Scientist: The target is a DUF4158 domain-containing protein from Actinomycetes, with this sequence: MTSIERTAYPQFKRLTSARVLHAFFTPTAEETDWAQELARSPQALFALALALKCFQKMARFPSPEEISQVVVDHVRRCLGLAEDVEPDHRAASTAKWHRKKIRARQAWSMTSPGPG

The starting minibinder is: QSLEEREDDAFKIIYIFNQNRGNPKKLRRKVKKKMKKFGFSSEELAKLMVKIISENGLAGGAAAALGEEPSPEEIEKFLYKAYLKFLKEVEKQ

Modelled complex:
Amino acid sequence: MTSIERTAYPQFKRLTSARVLHAFFTPTAEETDWAQELARSPQALFALALALKCFQKMARFPSPEEISQVVVDHVRRCLGLAEDVEPDHRAASTAKWHRKKIRARQAWSMTSPGPG
Amino acid sequence: QSLEEREDDAFKIIYIFNQNRGNPKKLRRKVKKKMKKFGFSSEELAKLMVKIISENGLAGGAAAALGEEPSPEEIEKFLYKAYLKFLKEVEKQ
């Protein structure tokens, strides 16, 4: 995976602008509701929402270390989570399950008309 | 009107796209209204959206759709074609 992380595919370089964060990494109400229905803790909700927003724009799931802190902080704020809440990336089976759910959700979205 | 101001207006429309993905009727209505308010042609807006997406490394969906190792130029052409088609449809009705 490390060599792919350095390819021409999009990465988290230079994602420091507030208008980029606002435009591209703000969960919708519908996305938030969906994530809340699936997640069993605030930490899992946070991890799921991050994975969703990253997948929507990158067509892959970046490693936790790869995700820019400004993106992490923005999503925490959008979800209304306390500053000490961290995304729970530790449970591998949960992460695999989250990715399956995200792929299924986005497959329906990708077959709809419109750019994106 | 400066390029920075045009880009700020384009960011507002990108926000509308990202917030209304699941509601095509609402998306078209909001995009049409903002294009008219900001004075965008479909061509100008599509170029700005592609520029913003490309500069910020956010073209992953287009890259995946194109398959094996598309060049940056191929990705930009794909995005431009997709946005231009949508925006021209919005301008019609």

Colleague: Every structure and outcome we discuss is a computed prediction, with no measurement behind it.

Scientist: What does I53H do, in the binder's third helix?

Colleague: It makes no appreciable difference to predicted binding. Isoleucine rests against the target's F24, and so does histidine, which suggests that a fairly polar ring can serve here as well as a branched hydrocarbon. Elsewhere, binder R21 gains a backbone hydrogen bond to target S112, while binder A63 leaves target Y9. The starting design remains the current lead.

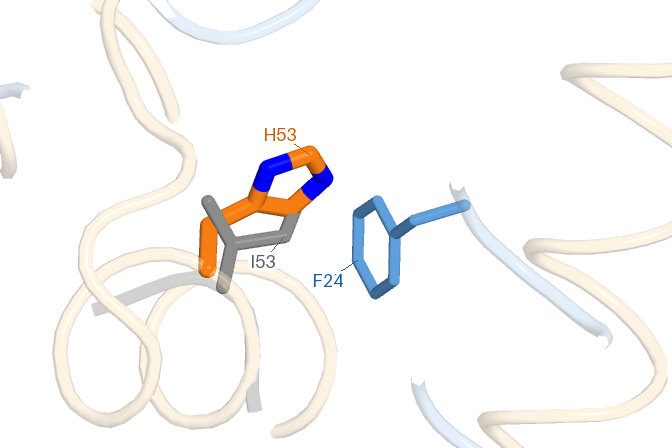
I53H beside target F24, with the old side chain in gray, the new one in orange and target residues in blue. Only one of the repeated predictions is pictured each time, with dashes for its possible hydrogen bonds; only those that persist from model to model count as bonds in the text.

Scientist: And Q19T, in the first helix?

Colleague: That is a large predicted loss. Both glutamine and threonine touch T28 in a target loop, but threonine is shorter and branches near the backbone. The binder's F17 and Y83 lose target P115, and its R21 loses a hydrogen bond to the backbone of target G116. A new contact between binder P72 and target A8 does not compensate. The shorter side chain may seat the helix differently, loosening its hold on the target's tail.

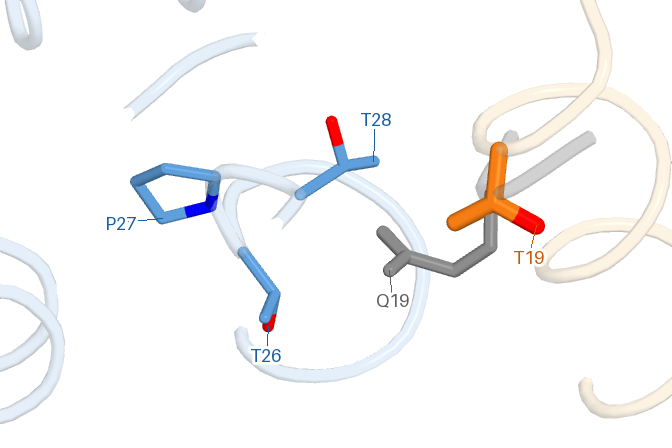
Q19T with target T26, P27 and T28.

Scientist: What about A59L, in the fourth helix?

Colleague: It comes out ahead in the prediction and becomes the current lead. Alanine only grazes the target's P10 and K57, and leucine only grazes its T7 and A8, so direct packing explains little. The neighbors do rearrange: binder G60 moves its backbone hydrogen bond from target K57 to A8, and binder G61 takes over the bond to K57. Binder P24 also reaches target P113, though binder A63 leaves target Y9. Leucine may help by repositioning this stretch of backbone.

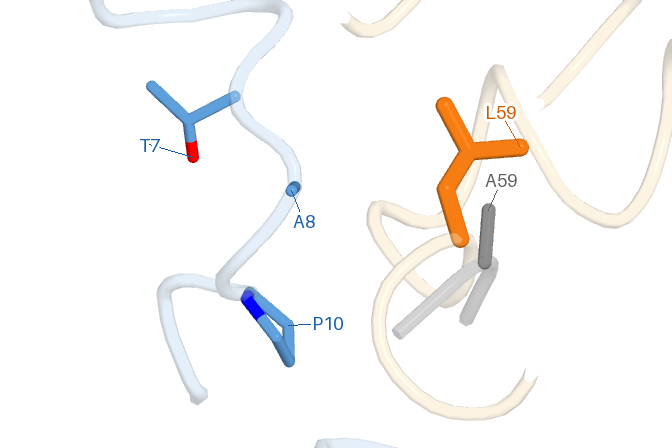
A59L with target T7, A8 and P10.

Scientist: How does L58M fare, next door?

Colleague: It is predicted to weaken binding sharply. Leucine nestles among the target's L15, F24 and F25. Methionine keeps only F24 of these, adds a backbone hydrogen bond to target K57, and the binder shifts. Some new contacts form, but the first helix loses its E7 salt bridge to target R19, along with contacts to target V20 and T26. Both side chains are hydrophobic, so leucine's compact, branched shape probably matters.

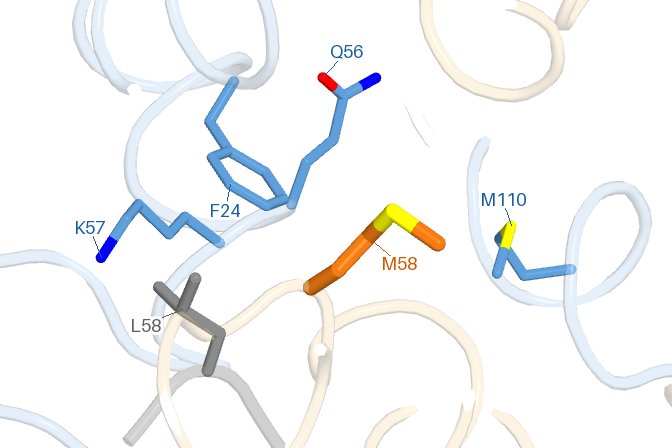
L58M with target F24, Q56, K57 and M110, the old binder laid onto the new pose.

Scientist: What happens with Y15Q, in the first helix?

Colleague: The mutant falls far behind in the prediction. Tyrosine lies across the target's H22, A23 and T26, where a helix runs into a loop. With glutamine, the binder has no reliable placement, so I cannot describe new contacts. A narrow, flexible side chain presumably cannot replace the broad face of the ring.

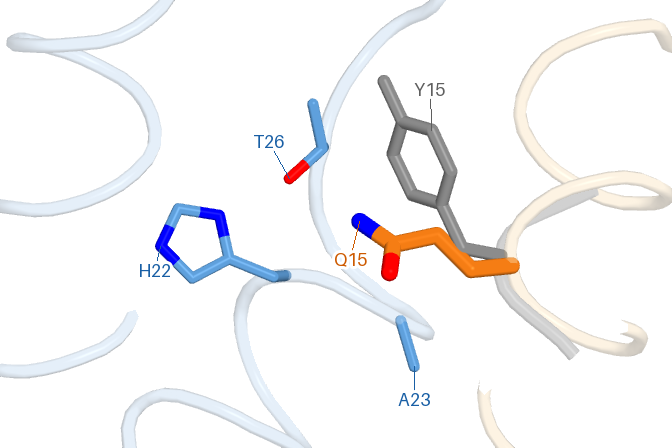
Y15Q with target H22, A23 and T26.

Scientist: Back at position 19, what does Q19Y give?

Colleague: A large predicted loss. In the current lead, glutamine touches target T28 and also hydrogen-bonds to the backbone of target T26. Tyrosine keeps the touch but loses the bond, and the binder's P24 and G60 lose their links to target P113 and A8. A rigid ring seems unable to put its polar group where glutamine does.

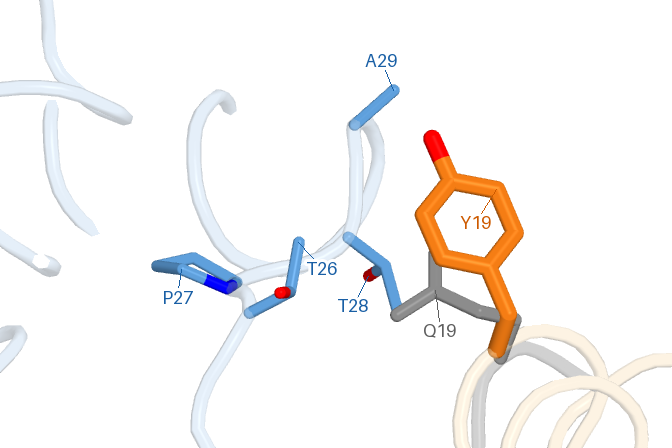
Q19Y with target T26, P27, T28 and A29.

Scientist: How about I52M+E55Q+A82V?

Colleague: Together they are computed to be strongly unfavorable. In the third helix, I52 rests on target F24 and E55 brushes target R14, whereas neither replacement holds a lasting contact. In the fifth helix, valine meets target P113 where alanine meets P115. Binder G60 also loses its bond to target A8. Uncovering part of F24 and removing a negative charge near an arginine could both cost something, but their shares cannot be separated.

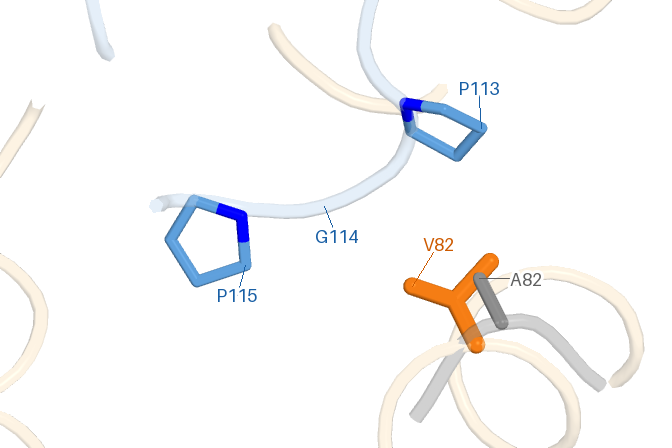
A82V with target P113, G114 and P115.

Scientist: And Q19N, which keeps the amide?

Colleague: It is predicted to weaken binding greatly. Asparagine still touches target T28, but the hydrogen bond to the target's T26 backbone is gone, and being one carbon shorter probably leaves it out of reach. Taken with threonine and tyrosine, this suggests that the position needs glutamine's particular mix of length, flexibility and a polar tip.

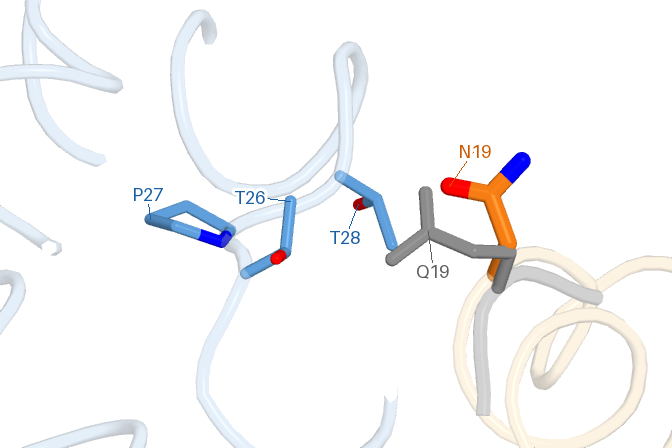
Q19N with target T26, P27 and T28.

Scientist: What does Y15L do?

Colleague: The predicted loss is large. Tyrosine's contacts with target H22, A23 and T26 give way to a complex too uncertain to interpret. Since neither polar glutamine nor hydrophobic leucine substitutes, I infer that the size and flat shape of tyrosine matter, and possibly its hydroxyl.

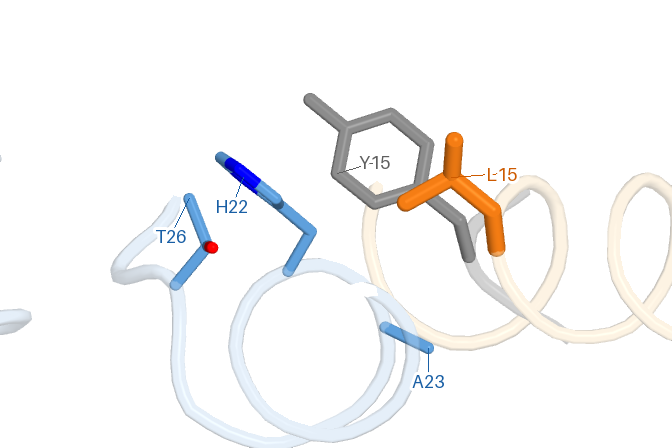
Y15L with target H22, A23 and T26.

Scientist: What comes of K12D+I53H+G61P?

Colleague: A predicted gain, making this mutant the current lead, with A59L retained. Position 12, in the first helix, has no persistent target contact with either residue, and H53 keeps isoleucine's contact with target F24. At position 61, glycine's backbone hydrogen bond to target K57 is replaced by proline's ring resting against that lysine. The binder's G60 and P72 lose their links to target A8 and T7.

Proline may stiffen the fourth helix near its start, and aspartate may suit the positively charged target surface nearby. I53H alone is neutral in the starting design, which hints at the other changes, but neither is tested alone.

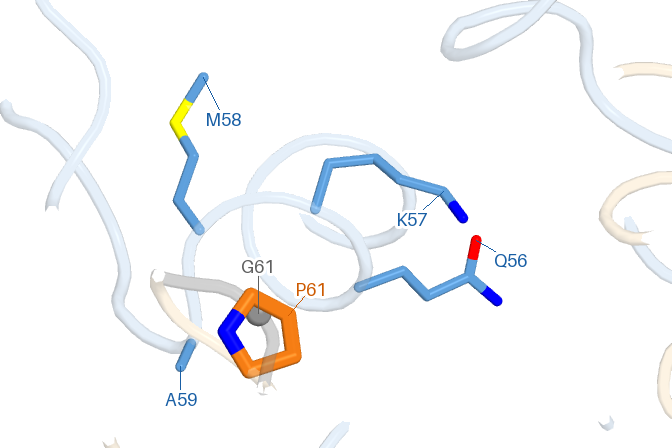
G61P with target Q56, K57, M58 and A59.

Scientist: Where does D8N+F11T+P70A land?

Colleague: Behind the current lead in the prediction. In the first helix, D8's salt bridge to target R19 becomes a simple touch. F11 covers the target's R19, V20 and F24, while threonine misses F24. Position 70, in a loop, holds no contact either way. The binder shifts, its D12 pairs with target R19 as its E7 lets go, and its Y15 and F86 lose target T26 and P115. This mutant alone cannot tell us which change is responsible.

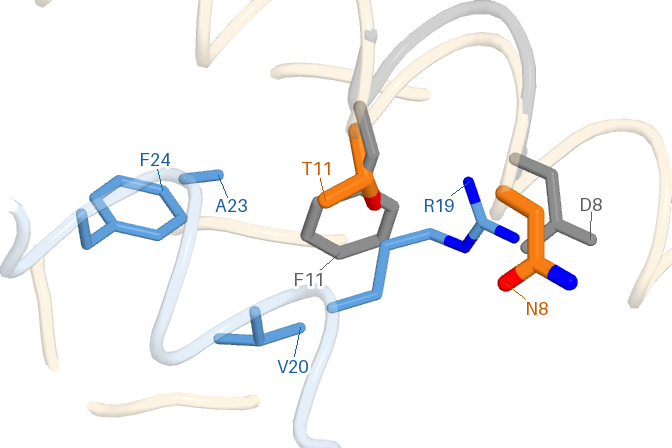
F11T and D8N with target R19, V20, A23 and F24.

Scientist: What about F11T by itself?

Colleague: It is computed to be highly unfavorable. Threonine again keeps target R19 and V20 but loses F24, and the pose moves. Binder D12 replaces E7 in pairing with target R19, while the binder's F17 and Q19 come away from target P115 and T28. The large aromatic ring probably fills this patch and holds the first helix in place, which a small polar residue cannot do.

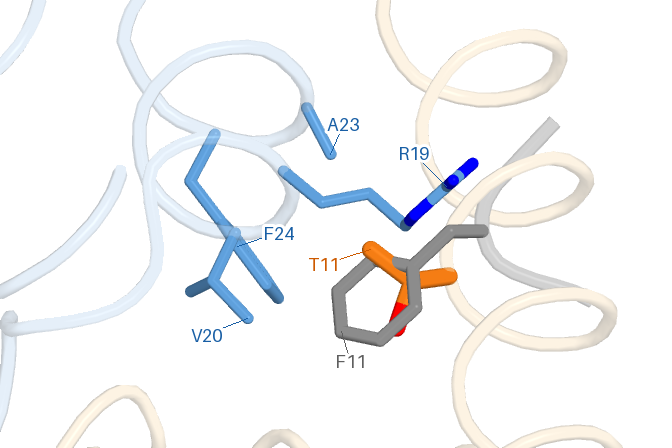
F11T with target R19, V20, A23 and F24.

Scientist: And within S2T+F11T+P72Q?

Colleague: The combination is a predicted loss. Position 2, near the binder's N-terminus, has no lasting contact before or after, and P72Q removes a faint touch between the fifth helix and target T7. Threonine at 11 again misses target F24, the same salt-bridge swap occurs, and the binder's F17 and F86 leave target P115. F11T is the likely cause, though the contacts do not explain why both combinations suffer less than that change alone.

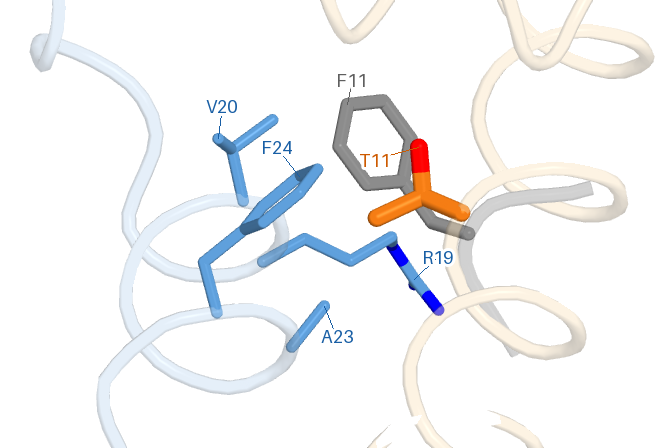
F11T, from the combined mutant, with target R19, V20, A23 and F24.

Scientist: What is the result of G22I+N56I+A63W?

Colleague: It comes out far behind in the prediction, with no dependable binding arrangement. In the current lead, G22 is in a loop without a steady target contact, N56 in the third helix lies against target V20, and A63 in the fourth just skims target A8. Losing a flexible glycine, replacing a polar interface residue or crowding in a tryptophan could each be responsible.

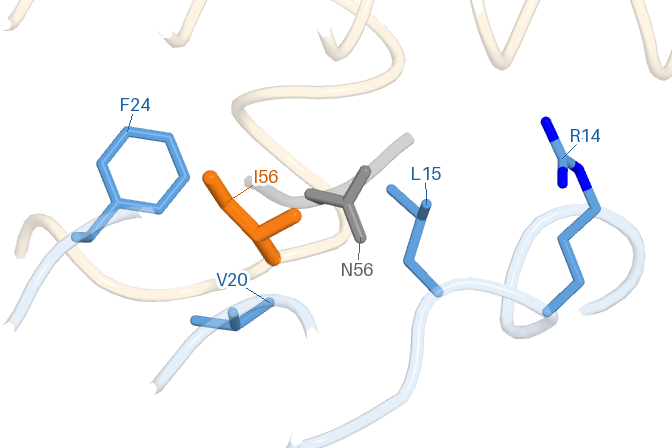
N56I with target R14, L15, V20 and F24.

Scientist: How does D8N+R21P+P72Q compare?

Colleague: Predicted binding is about level, so the current lead stays. N8 hydrogen-bonds to target R19 in place of the salt bridge. R21, in a binder loop, sits near the like-charged target K57, and proline removes that pairing while only brushing target T28 and E31. Q72 drops the faint contact with target T7, and binder F11 loses target F24. Relief of repulsion may offset these losses, but that is uncertain.

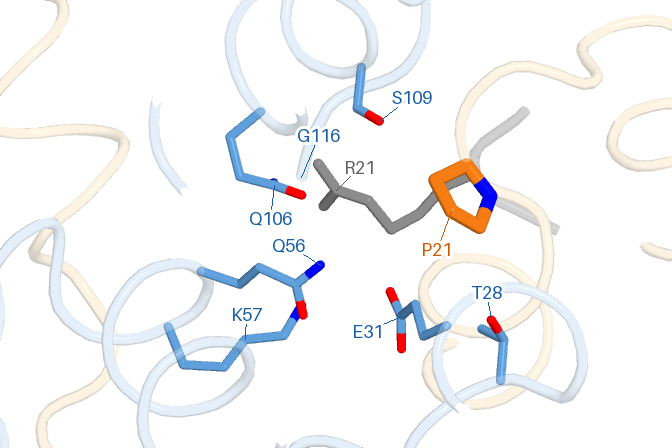
R21P with target T28, E31, Q56, K57, Q106, S109 and G116.

Scientist: And D8N on its own?

Colleague: Essentially no change in the prediction, and it is not carried forward. The salt bridge to target R19 again becomes a hydrogen bond. The binder's R21 and S54 gain backbone hydrogen bonds to target S112 and R14, and its L79 meets target P115 as F17 and F86 leave it. The charge at position 8 seems dispensable, perhaps because the binder's E4 and E7 also pair with that arginine.

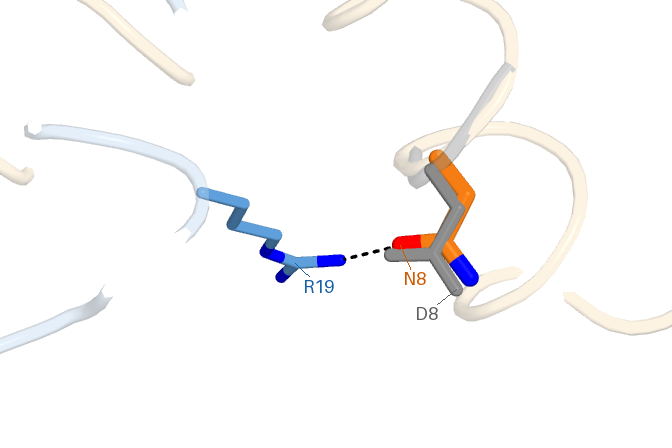
D8N with target R19.

Scientist: What does Q19L+E55Y+P70Y do?

Colleague: It is predicted to weaken binding severely, and the binder cannot be placed with confidence. In the current lead, Q19 touches target T28, E55 has a backbone hydrogen bond with target R14, and P70 has no regular partner. Leucine lacks a polar tip, which fits the other losses at position 19, but either tyrosine could contribute.

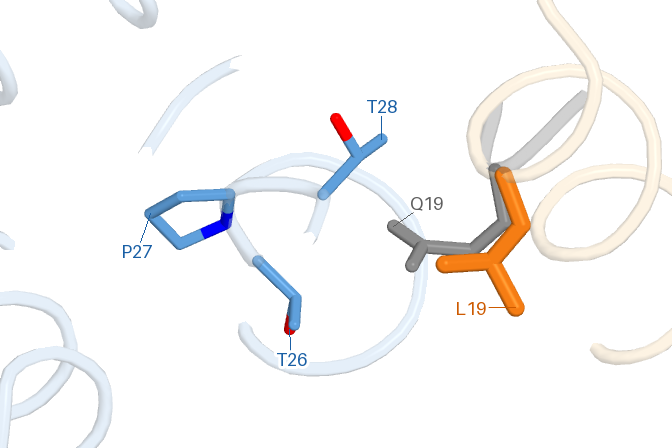
Q19L with target T26, P27 and T28, the mutant laid onto the earlier design's pose.

Scientist: Which design is best overall?

Colleague: The one carrying K12D+I53H+A59L+G61P. It comes out far ahead of the start in the prediction, with a confidently modelled interface. Its sequence is: QSLEEREDDAFDIIYIFNQNRGNPKKLRRKVKKKMKKFGFSSEELAKLMVKIHSENGLLGPAAAALGEEPSPEEIEKFLYKAYLKFLKEVEKQ

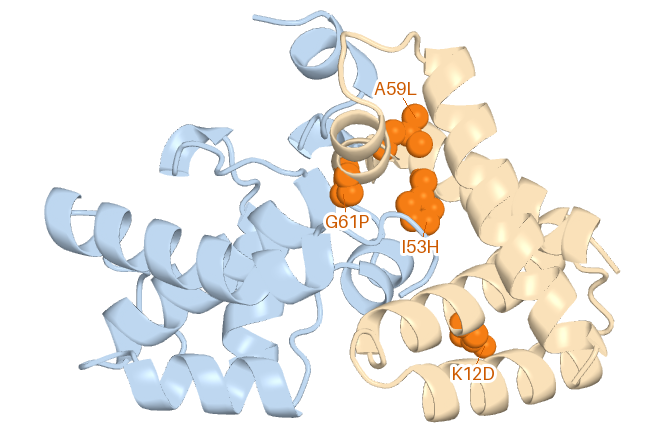
The final complex, with the target in pale blue, the binder in pale orange and the side chains that differ from the start as orange spheres.

Scientist: So what does this target want from a binder?

Colleague: The predictions favor close packing around the target's F24, supplied by the binder's F11, I14, I52, H53 and L58. The clearest preferences are for a large aromatic ring at 11, a branched leucine at 58, tyrosine at 15 and glutamine at 19, the last two facing the target's stretch from H22 to T28. Position 53 accepts isoleucine or histidine.

Around that core, acidic binder residues at 4, 7 and 8 meet target R19, though a neutral amide serves at 8. Binder N18 hydrogen-bonds to the target's A23 backbone and K57, and aromatic binder residues at 17, 78, 83 and 86 rest against target P113 and P115, but none of these is tested directly.

The predicted gains come from changes around the core: leucine at 59, and proline at 61 together with D12 and H53. The predictions argue against shrinking the rings at 11 and 15 or replacing Q19 or L58, even with such close relatives as asparagine and methionine.